# Nanobody design against a nuclear transport factor 2 family protein

The target, a nuclear transport factor 2 family protein from Cyanophyceae: MLPATELRTLIKIAADACQTKNAKAFASLFTATGELIIPGYRFVGKEEIEQVTHSYLGACESVTITIQRIIVEGNQAVVEWVWSSVEKETGKQTYAENAIVVNFKAGAIARWREYSDKKTVNRKP

The starting nanobody, numbered sequentially along its chain: QVQLQESGGGLVQAGGSLRLSCAASGNISGLGLYGWYRQAPGKEREFVASILSPTNIKYADSVKGRFTISRDNAKNTVYLQMNSLKPEDTAVYYCAVTRLFAVLLGSDHPYWGQGTQVTVSS

Backbone model:
């Protein structure tokens, strides 16, 4: 069981990987059988997680994440963060307040489950 | 701009098989939600199958166990293998793709192909 400070560091690395659009770095934080779960979809294993993350981040002009809170208990964490992104093709802006339940195993992410409160802003400059 | 080209339709006897292809070109990058839909004369277009990834595949109940959707990422092509075909499967089959960004936000329109005719005779 890793110290809480190390689990917080892994979450910060995940956020940074998203903001820098580094899908490989994001996927590398997962176990070989790790799960990324978002509303309606479940992705399993580093390769699938990298592919979906690469596709989503590659469509973004920018991604900004503000971590609001990280609650750590044992080998689990709950992250509250704000996601703001702009899509390259349309200029569409997304603002989402997310709660993420993260389970860790052997210093890696075994499961990353997102719950989203999306305020889709369809304002195009 | 995304263009979709369906192929592989035709006339087949009941119990036979066909493989439909949907090739995507244009301004599509990475993963998208690909779907197959069909429309028989005088009926509304109905869902047949979709694939976002190997772990995210869906089928209409009427085709489960007979149809298989798959994707070749290298060719940017999605397939629908149709086995044990029935006269009720007769329809124009349409391919559709929704960009991953739109899928995950629940907010955009799919791009549609022109369709390919499948006719299953008794």
């Amino acid at each position: 069981m890793l110290p809480a400070t190390e689990l917080r560091t892994l979450i910060k690395i995940a956020a940074d990987a998203c903001q820098t659009k580094n899908a490989k770095a994001f996927a590398s934080l997962f176990t070989a059988t790790g799960e990324l779960i978002i509303p309606g979809y479940r992705f399993v294993g580093k390769e699938e997680i990298e592919q979906v993350t690469h596709s989503y981040l590659g469509a973004c002009e920018s991604v900004t994440i503000t971590i609001q809170r990280i609650i750590v208990e044992g080998n689990q964490a709950v992250v509250e963060w704000v996601w703001s992104s702009v899509e390259k093709e349309t200029g569409k802006q997304t603002y989402a307040e997310n709660a993420i339940v993260v389970n860790f195993k052997a210093g890696a992410i075994a499961r990353w489950r997102e719950y989203s409160d999306k305020k889709t802003v369809n304002r195009k400059p | 701009q995304v263009q979709l080209q369906e192929s592989g339709g035709g006339l087949v006897q009941a119990g036979g098989s066909l493989r439909l292809s949907c090739a995507a070109s244009g301004n599509i990058s990475g993963l998208g939600l690909y779907g197959w839909y069909r429309q028989a004369p005088g009926k509304e277009r109905e869902f047949v199958a979709s694939i976002l990834s190997p772990t995210n595949i869906k089928y209409a109940d009427s085709v489960k166990g007979r149809f298989t959707i798959s994707r070749d990422n290298a060719k940017n092509t999605v397939y629908l293998q149709m086995n044990s075909l029935k006269p009720e499967d007769t329809a124009v089959y349409y391919c559709a793709v929704t960009r991953l960004f739109a899928v995950l936000l629940g907010s955009d329109h799919p791009y549609w192909g022109q369709g390919t005719q499948v006719t299953v005779s008794s």

All structures and binding outcomes here are computed predictions, and none has been measured.

## Step 1. What does p.Phe101Tyr/p.Leu105Gly do in CDR3?

Result: The variant is a better predicted binder and becomes the parent sequence, the design on which later replacements build.

Like phenylalanine, Tyr101 lies against target Tyr56, Cys60 and Glu87, but it also hydrogen-bonds to target Thr94. Gly105 trades leucine's contacts with target Thr94 and Lys118 for a backbone hydrogen bond to target Thr120. Either replacement could be responsible.

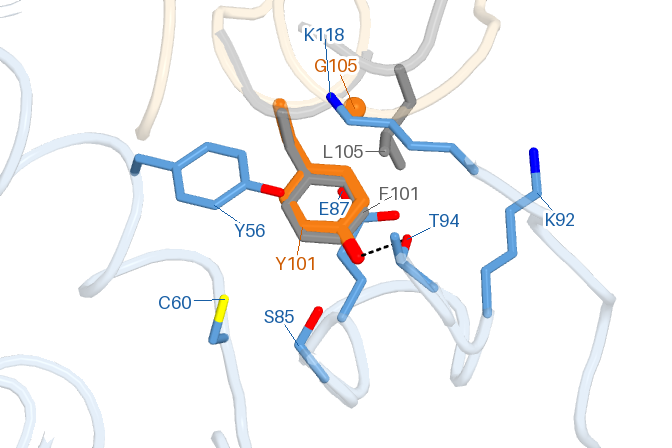
p.Phe101Tyr/p.Leu105Gly near target Tyr56, Glu87, Thr94 and Lys118, with old side chains gray, new ones orange and target residues blue. In every panel, a dashed line is a polar contact in that particular model; the text counts only contacts that most of the models share.

## Step 2. How does p.Asn27Phe/p.Leu104Asn fare, spanning CDR1 and CDR3?

Result: It is a far poorer predicted binder, with no reliable placement on the target.

In the parent sequence, Asn27 hydrogen-bonds to target Glu89, which phenylalanine's side chain cannot do. Binder Leu104 nestles against target Ile38, Tyr41 and Tyr56, a hydrophobic patch that probably suits asparagine badly. The two effects cannot be separated.

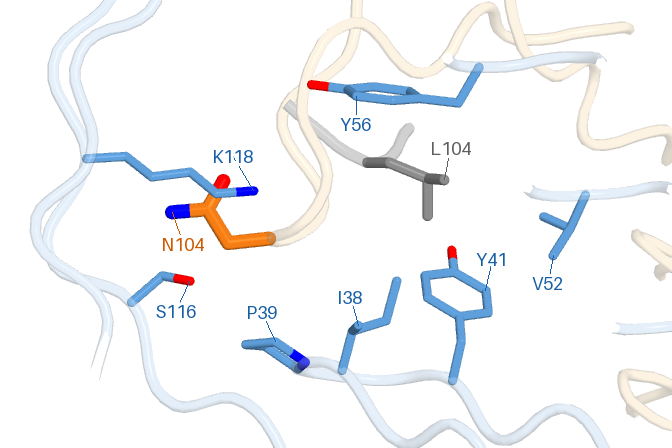
p.Leu104Asn, overlaid on the earlier pose, near target Ile38, Tyr41 and Tyr56.

## Step 3. What follows from p.Tyr101Gly in CDR3?

Result: A poorer predicted binder emerges.

Glycine only grazes target Tyr56, giving up tyrosine's contacts with target Cys60 and Glu87 and its hydrogen bond to Thr94. A large side chain seems needed to span this site.

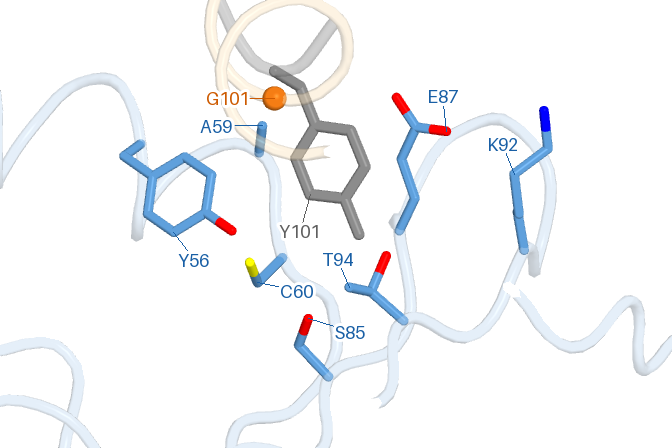
p.Tyr101Gly near target Tyr56, Cys60, Glu87 and Thr94.

## Step 4. What is the effect of p.Asn56Ile in CDR2?

Result: This variant is a much poorer predicted binder and finds no dependable pose.

Binder Asn56 rests against target Tyr41 and hydrogen-bonds to the backbone of target Arg42. Isoleucine is similar in size but has no polar group to pair with that strand, which may explain the loss.

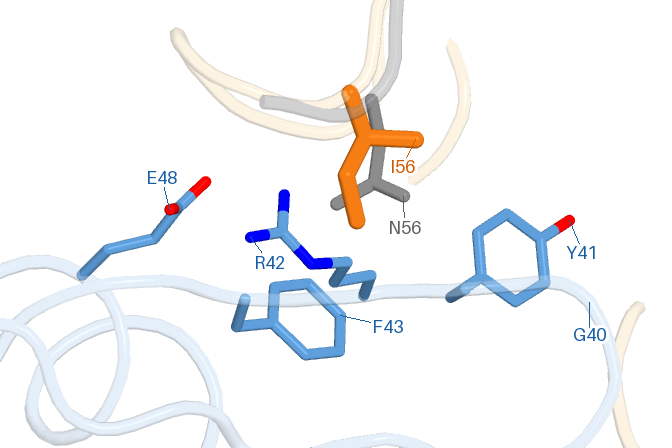
p.Asn56Ile, overlaid on the earlier pose, near target Tyr41 and Arg42.

## Step 5. What happens with p.Pro54Leu/p.Tyr101Asp, in CDR2 and CDR3?

Result: Together they make a poorer predicted binder.

Binder Leu54 merely brushes target Glu48, as proline did. Asp101 touches target Ala59 but loses the tyrosine's contacts and puts a negative charge near target Glu87. That makes it the likelier cause, though it is not tested alone.

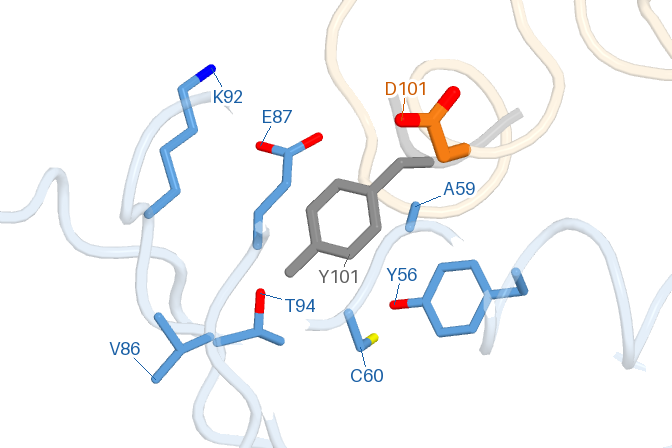
p.Tyr101Asp near target Tyr56, Ala59 and Glu87.

## Step 6. How does p.Tyr101Ser compare in CDR3?

Result: The serine variant is a poorer predicted binder than the parent sequence.

Ser101 touches target Tyr56 and hydrogen-bonds to Glu87, but reaches neither Cys60 nor Thr94. A hydroxyl apparently cannot stand in for the whole aromatic side chain.

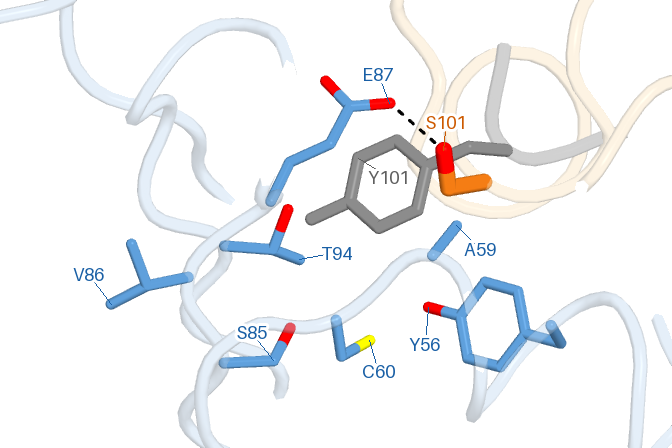
p.Tyr101Ser near target Tyr56, Glu87 and Thr94.

## Step 7. What does p.Leu100Pro bring to CDR3?

Result: It yields a poorer predicted binder, whose position on the target is uncertain.

Binder Leu100 lies along a target helix, touching Val52, Ser55 and Tyr56. Proline is also nonpolar, but its ring restricts the backbone and may distort the loop.

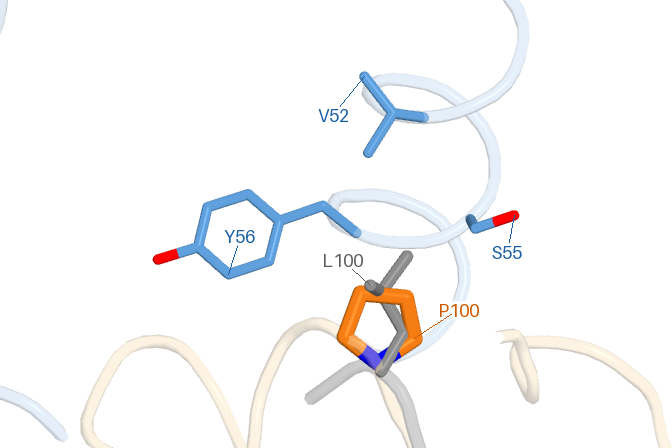
p.Leu100Pro near target Val52, Ser55 and Tyr56.

## Step 8. What comes of p.Asn56Ile/p.Gly105Leu, in CDR2 and CDR3?

Result: The pair gives a far poorer predicted binder with no trustworthy pose.

The parent sequence has hydrogen bonds from Asn56 to target Arg42 and from Gly105 to target Thr120. Since p.Asn56Ile alone causes a large drop, this step says little about restoring Leu105.

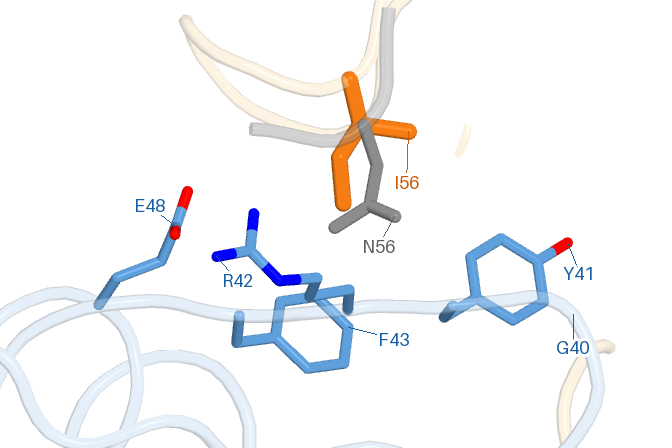
p.Asn56Ile near target Tyr41 and Arg42.

## Step 9. Where does p.Pro54Thr in CDR2 lead?

Result: The variant is about as good a predicted binder, and the parent sequence stays.

Proline only skims target Glu48, and threonine makes no lasting contact. Neighbouring binder Thr55 loses a backbone hydrogen bond to that glutamate at no evident cost. Position 54 appears peripheral.

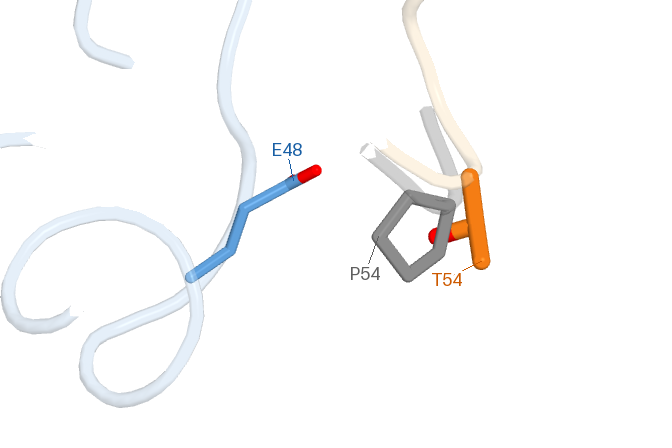
p.Pro54Thr near target Glu48.

## Step 10. What does p.Pro54Leu/p.Gly106Asp do across CDR2 and CDR3?

Result: This combination is a poorer predicted binder.

Binder Leu54 again hardly meets the target. Asp106 forms a salt bridge with target Lys118, where glycine had no stable contact. However, the nanobody shifts, and its Leu100 leaves target Val52, Ser55 and Tyr56 for Tyr41. Whichever replacement drives the move, the salt bridge does not seem to compensate.

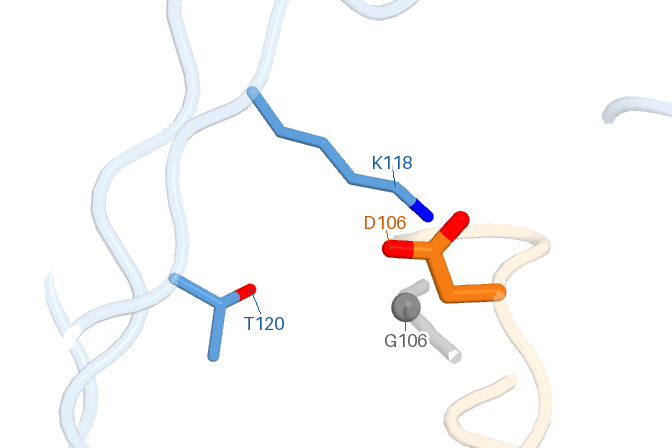
p.Gly106Asp near target Lys118 and Thr120, with the old binder overlaid on the new pose.

## Step 11. How does p.Leu100His fare in CDR3?

Result: Histidine makes a much poorer predicted binder, with no convincing pose.

Its rigid, polar ring is probably a bad match for the largely nonpolar surface that leucine covers around target Val52 and Tyr56.

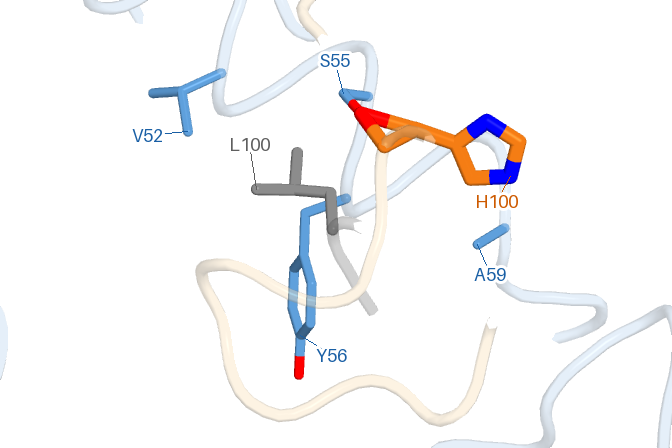
p.Leu100His near target Val52, Ser55 and Tyr56.

## Step 12. How does p.Thr55His fare in CDR2?

Result: This is a far better predicted binder, and it becomes the parent sequence.

Binder His55 keeps threonine's contacts with target Val44 and Glu48, including both side-chain and backbone hydrogen bonding to Glu48, but drops the bond to the target Arg42 backbone. Binder Arg99 also settles against target Glu89. The imidazole may pair better with Glu48, though the contacts do not explain so large a gain.

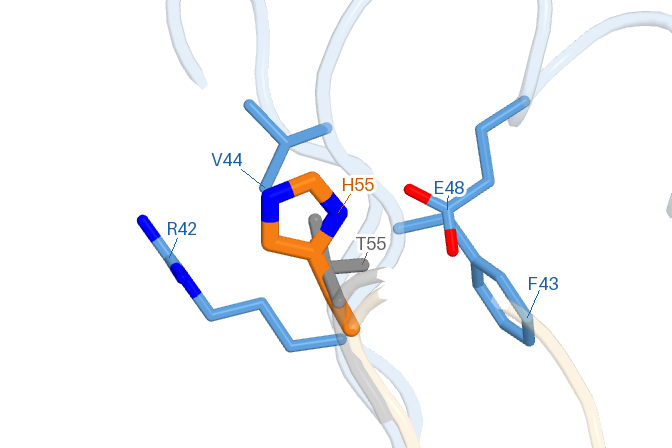
p.Thr55His near target Arg42, Val44 and Glu48.

## Step 13. What follows from p.Leu52Tyr in CDR2?

Result: A far poorer predicted binder comes out of this step.

Binder Leu52 sits against target Tyr41 and Phe43. Tyrosine keeps Phe43 but exchanges Tyr41 for Glu48. The pose moves, and binder Ser53 loses its close fit against target Phe43 and Glu48, suggesting that the ring is too bulky here.

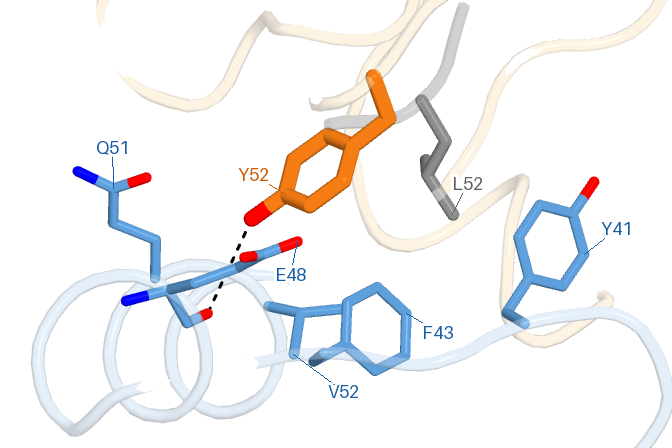
p.Leu52Tyr near target Tyr41, Phe43 and Glu48.

## Step 14. What is the effect of p.Leu100Asp in CDR3?

Result: The variant is a much poorer predicted binder.

Asp100 hydrogen-bonds to target Ser55 but gives up leucine's packing along the helix. In CDR2, binder His55 also loses its backbone bond to target Glu48. A charge beside target Val52 and Tyr56 probably costs more than the new bond returns.

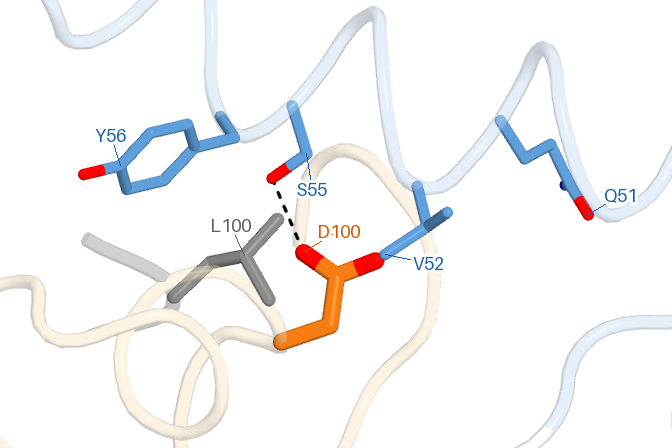
p.Leu100Asp near target Val52, Ser55 and Tyr56.

## Step 15. What happens with p.Asn56Tyr in CDR2?

Result: It produces a far poorer predicted binder that cannot be placed reliably.

Tyrosine can hydrogen-bond, but its hydroxyl lies much farther out than asparagine's amide. Together with the isoleucine result, this suggests that the backbone of target Arg42 needs a short polar partner.

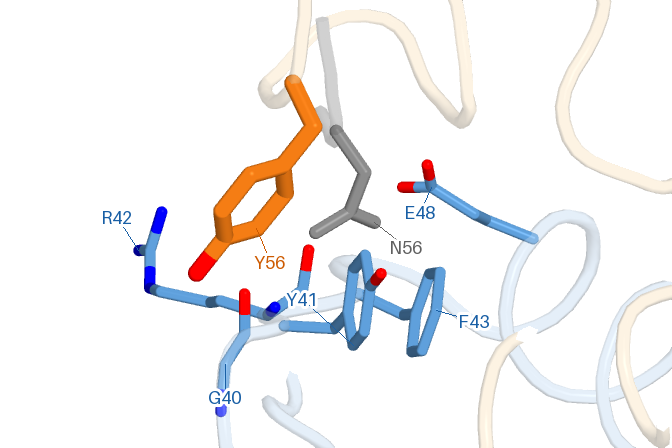
p.Asn56Tyr near target Tyr41 and Arg42.

## Step 16. What happens with p.Ala102Asp in CDR3?

Result: The variant is a better predicted binder and takes over as the parent sequence.

Alanine had no persistent contact, whereas Asp102 forms a salt bridge with target Lys92. Binder Tyr101 also gains contacts with target Ala59 and Lys92. These gains appear to outweigh two like-charge approaches: binder Asp102 to target Glu87, and binder Arg99 to target Lys92.

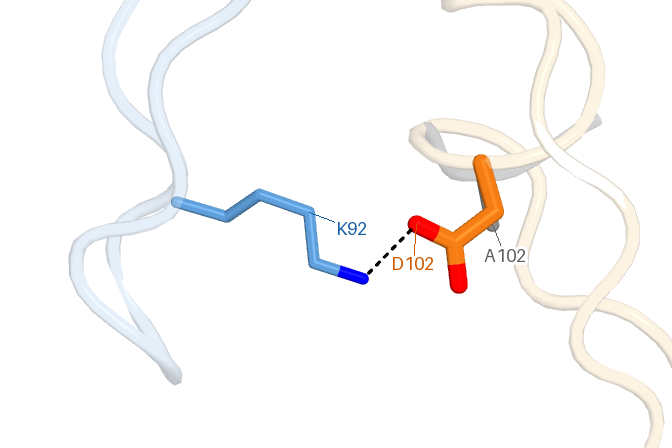
p.Ala102Asp near target Lys92.

## Step 17. Where does p.Leu100Val in CDR3 lead?

Result: As a predicted binder it is roughly level with the parent sequence, which is retained.

Val100 no longer reaches target Val52 but holds on to Ser55 and Tyr56. Unlike proline, histidine or aspartate, it preserves both aliphatic character and an ordinary backbone, which seems sufficient.

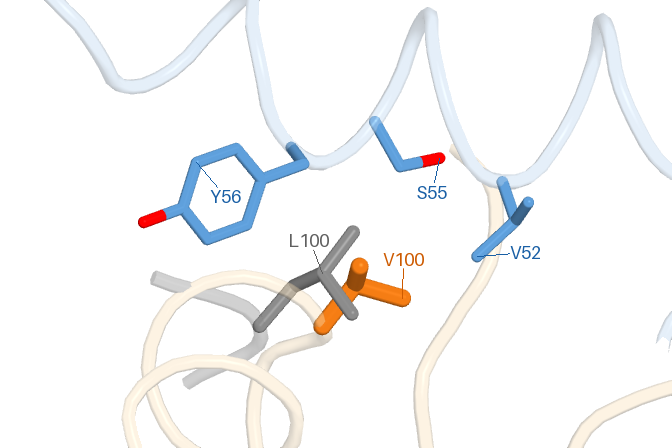
p.Leu100Val near target Val52, Ser55 and Tyr56.

## Step 18. What does p.Tyr101Phe/p.Asp102Arg do in CDR3?

Result: The two make a far poorer predicted binder.

In the parent sequence, Tyr101 now hydrogen-bonds to target Ser85, Lys92 and Thr94. Phenylalanine keeps contact with target Tyr56, Ala59 and Glu87 but makes none of those bonds. Binder Arg102 forms a salt bridge with target Glu87 while bringing a positive charge near target Lys92, and binder Arg99 loses its own bridge to Glu87. Either replacement, or both, may account for the drop.

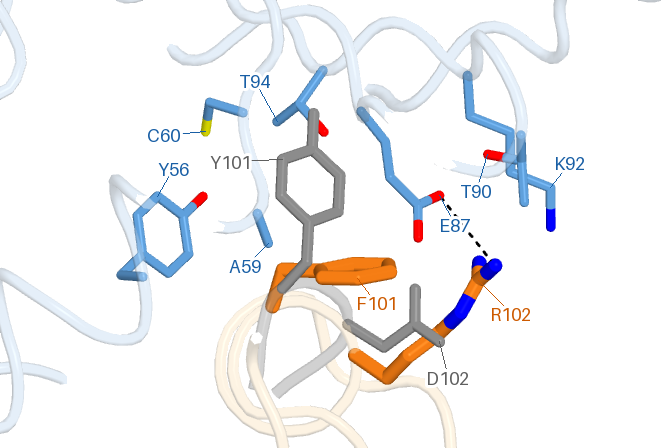
p.Tyr101Phe/p.Asp102Arg near target Tyr56, Glu87, Lys92 and Thr94.

## What the predictions favor for this target

The best design carries p.Thr55His/p.Phe101Tyr/p.Ala102Asp/p.Leu105Gly. It is a far better predicted binder than the start, with a confidently modelled interface.

Final sequence: QVQLQESGGGLVQAGGSLRLSCAASGNISGLGLYGWYRQAPGKEREFVASILSPHNIKYADSVKGRFTISRDNAKNTVYLQMNSLKPEDTAVYYCAVTRLYDVLGGSDHPYWGQGTQVTVSS

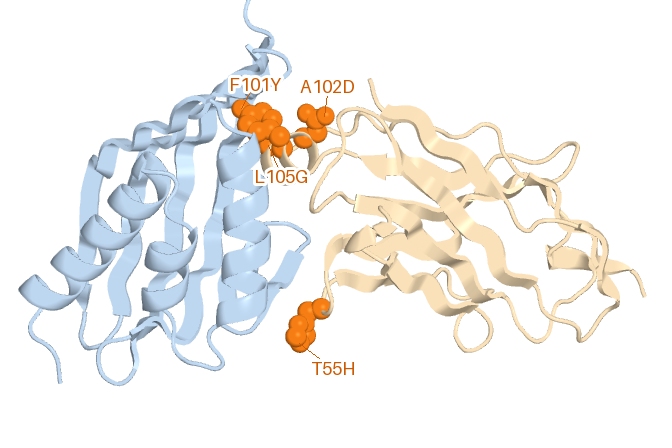
The final complex, with the target pale blue, the binder pale orange and side chains that differ from the start as orange spheres.

In CDR2, the predictions favor leucine at binder position 52 against target Tyr41 and Phe43, histidine at 55 beside target Glu48, and asparagine at 56 for the target Arg42 backbone.

In CDR3, they favor leucine or valine at binder position 100 on the target helix, tyrosine at 101 bridging target Tyr56 and Thr94, and aspartate at 102 facing target Lys92. The design also keeps Arg99 paired with target Glu87 and Glu89, Leu104 against target Ile38 and Tyr56, and Gly105, although none is tested alone.

The choices to avoid are tyrosine at binder position 52, isoleucine or tyrosine at 56, proline, histidine or aspartate at 100, and small side chains at 101. A new hydrogen bond or salt bridge is not expected to help when it comes at the expense of well-fitted hydrophobic contacts.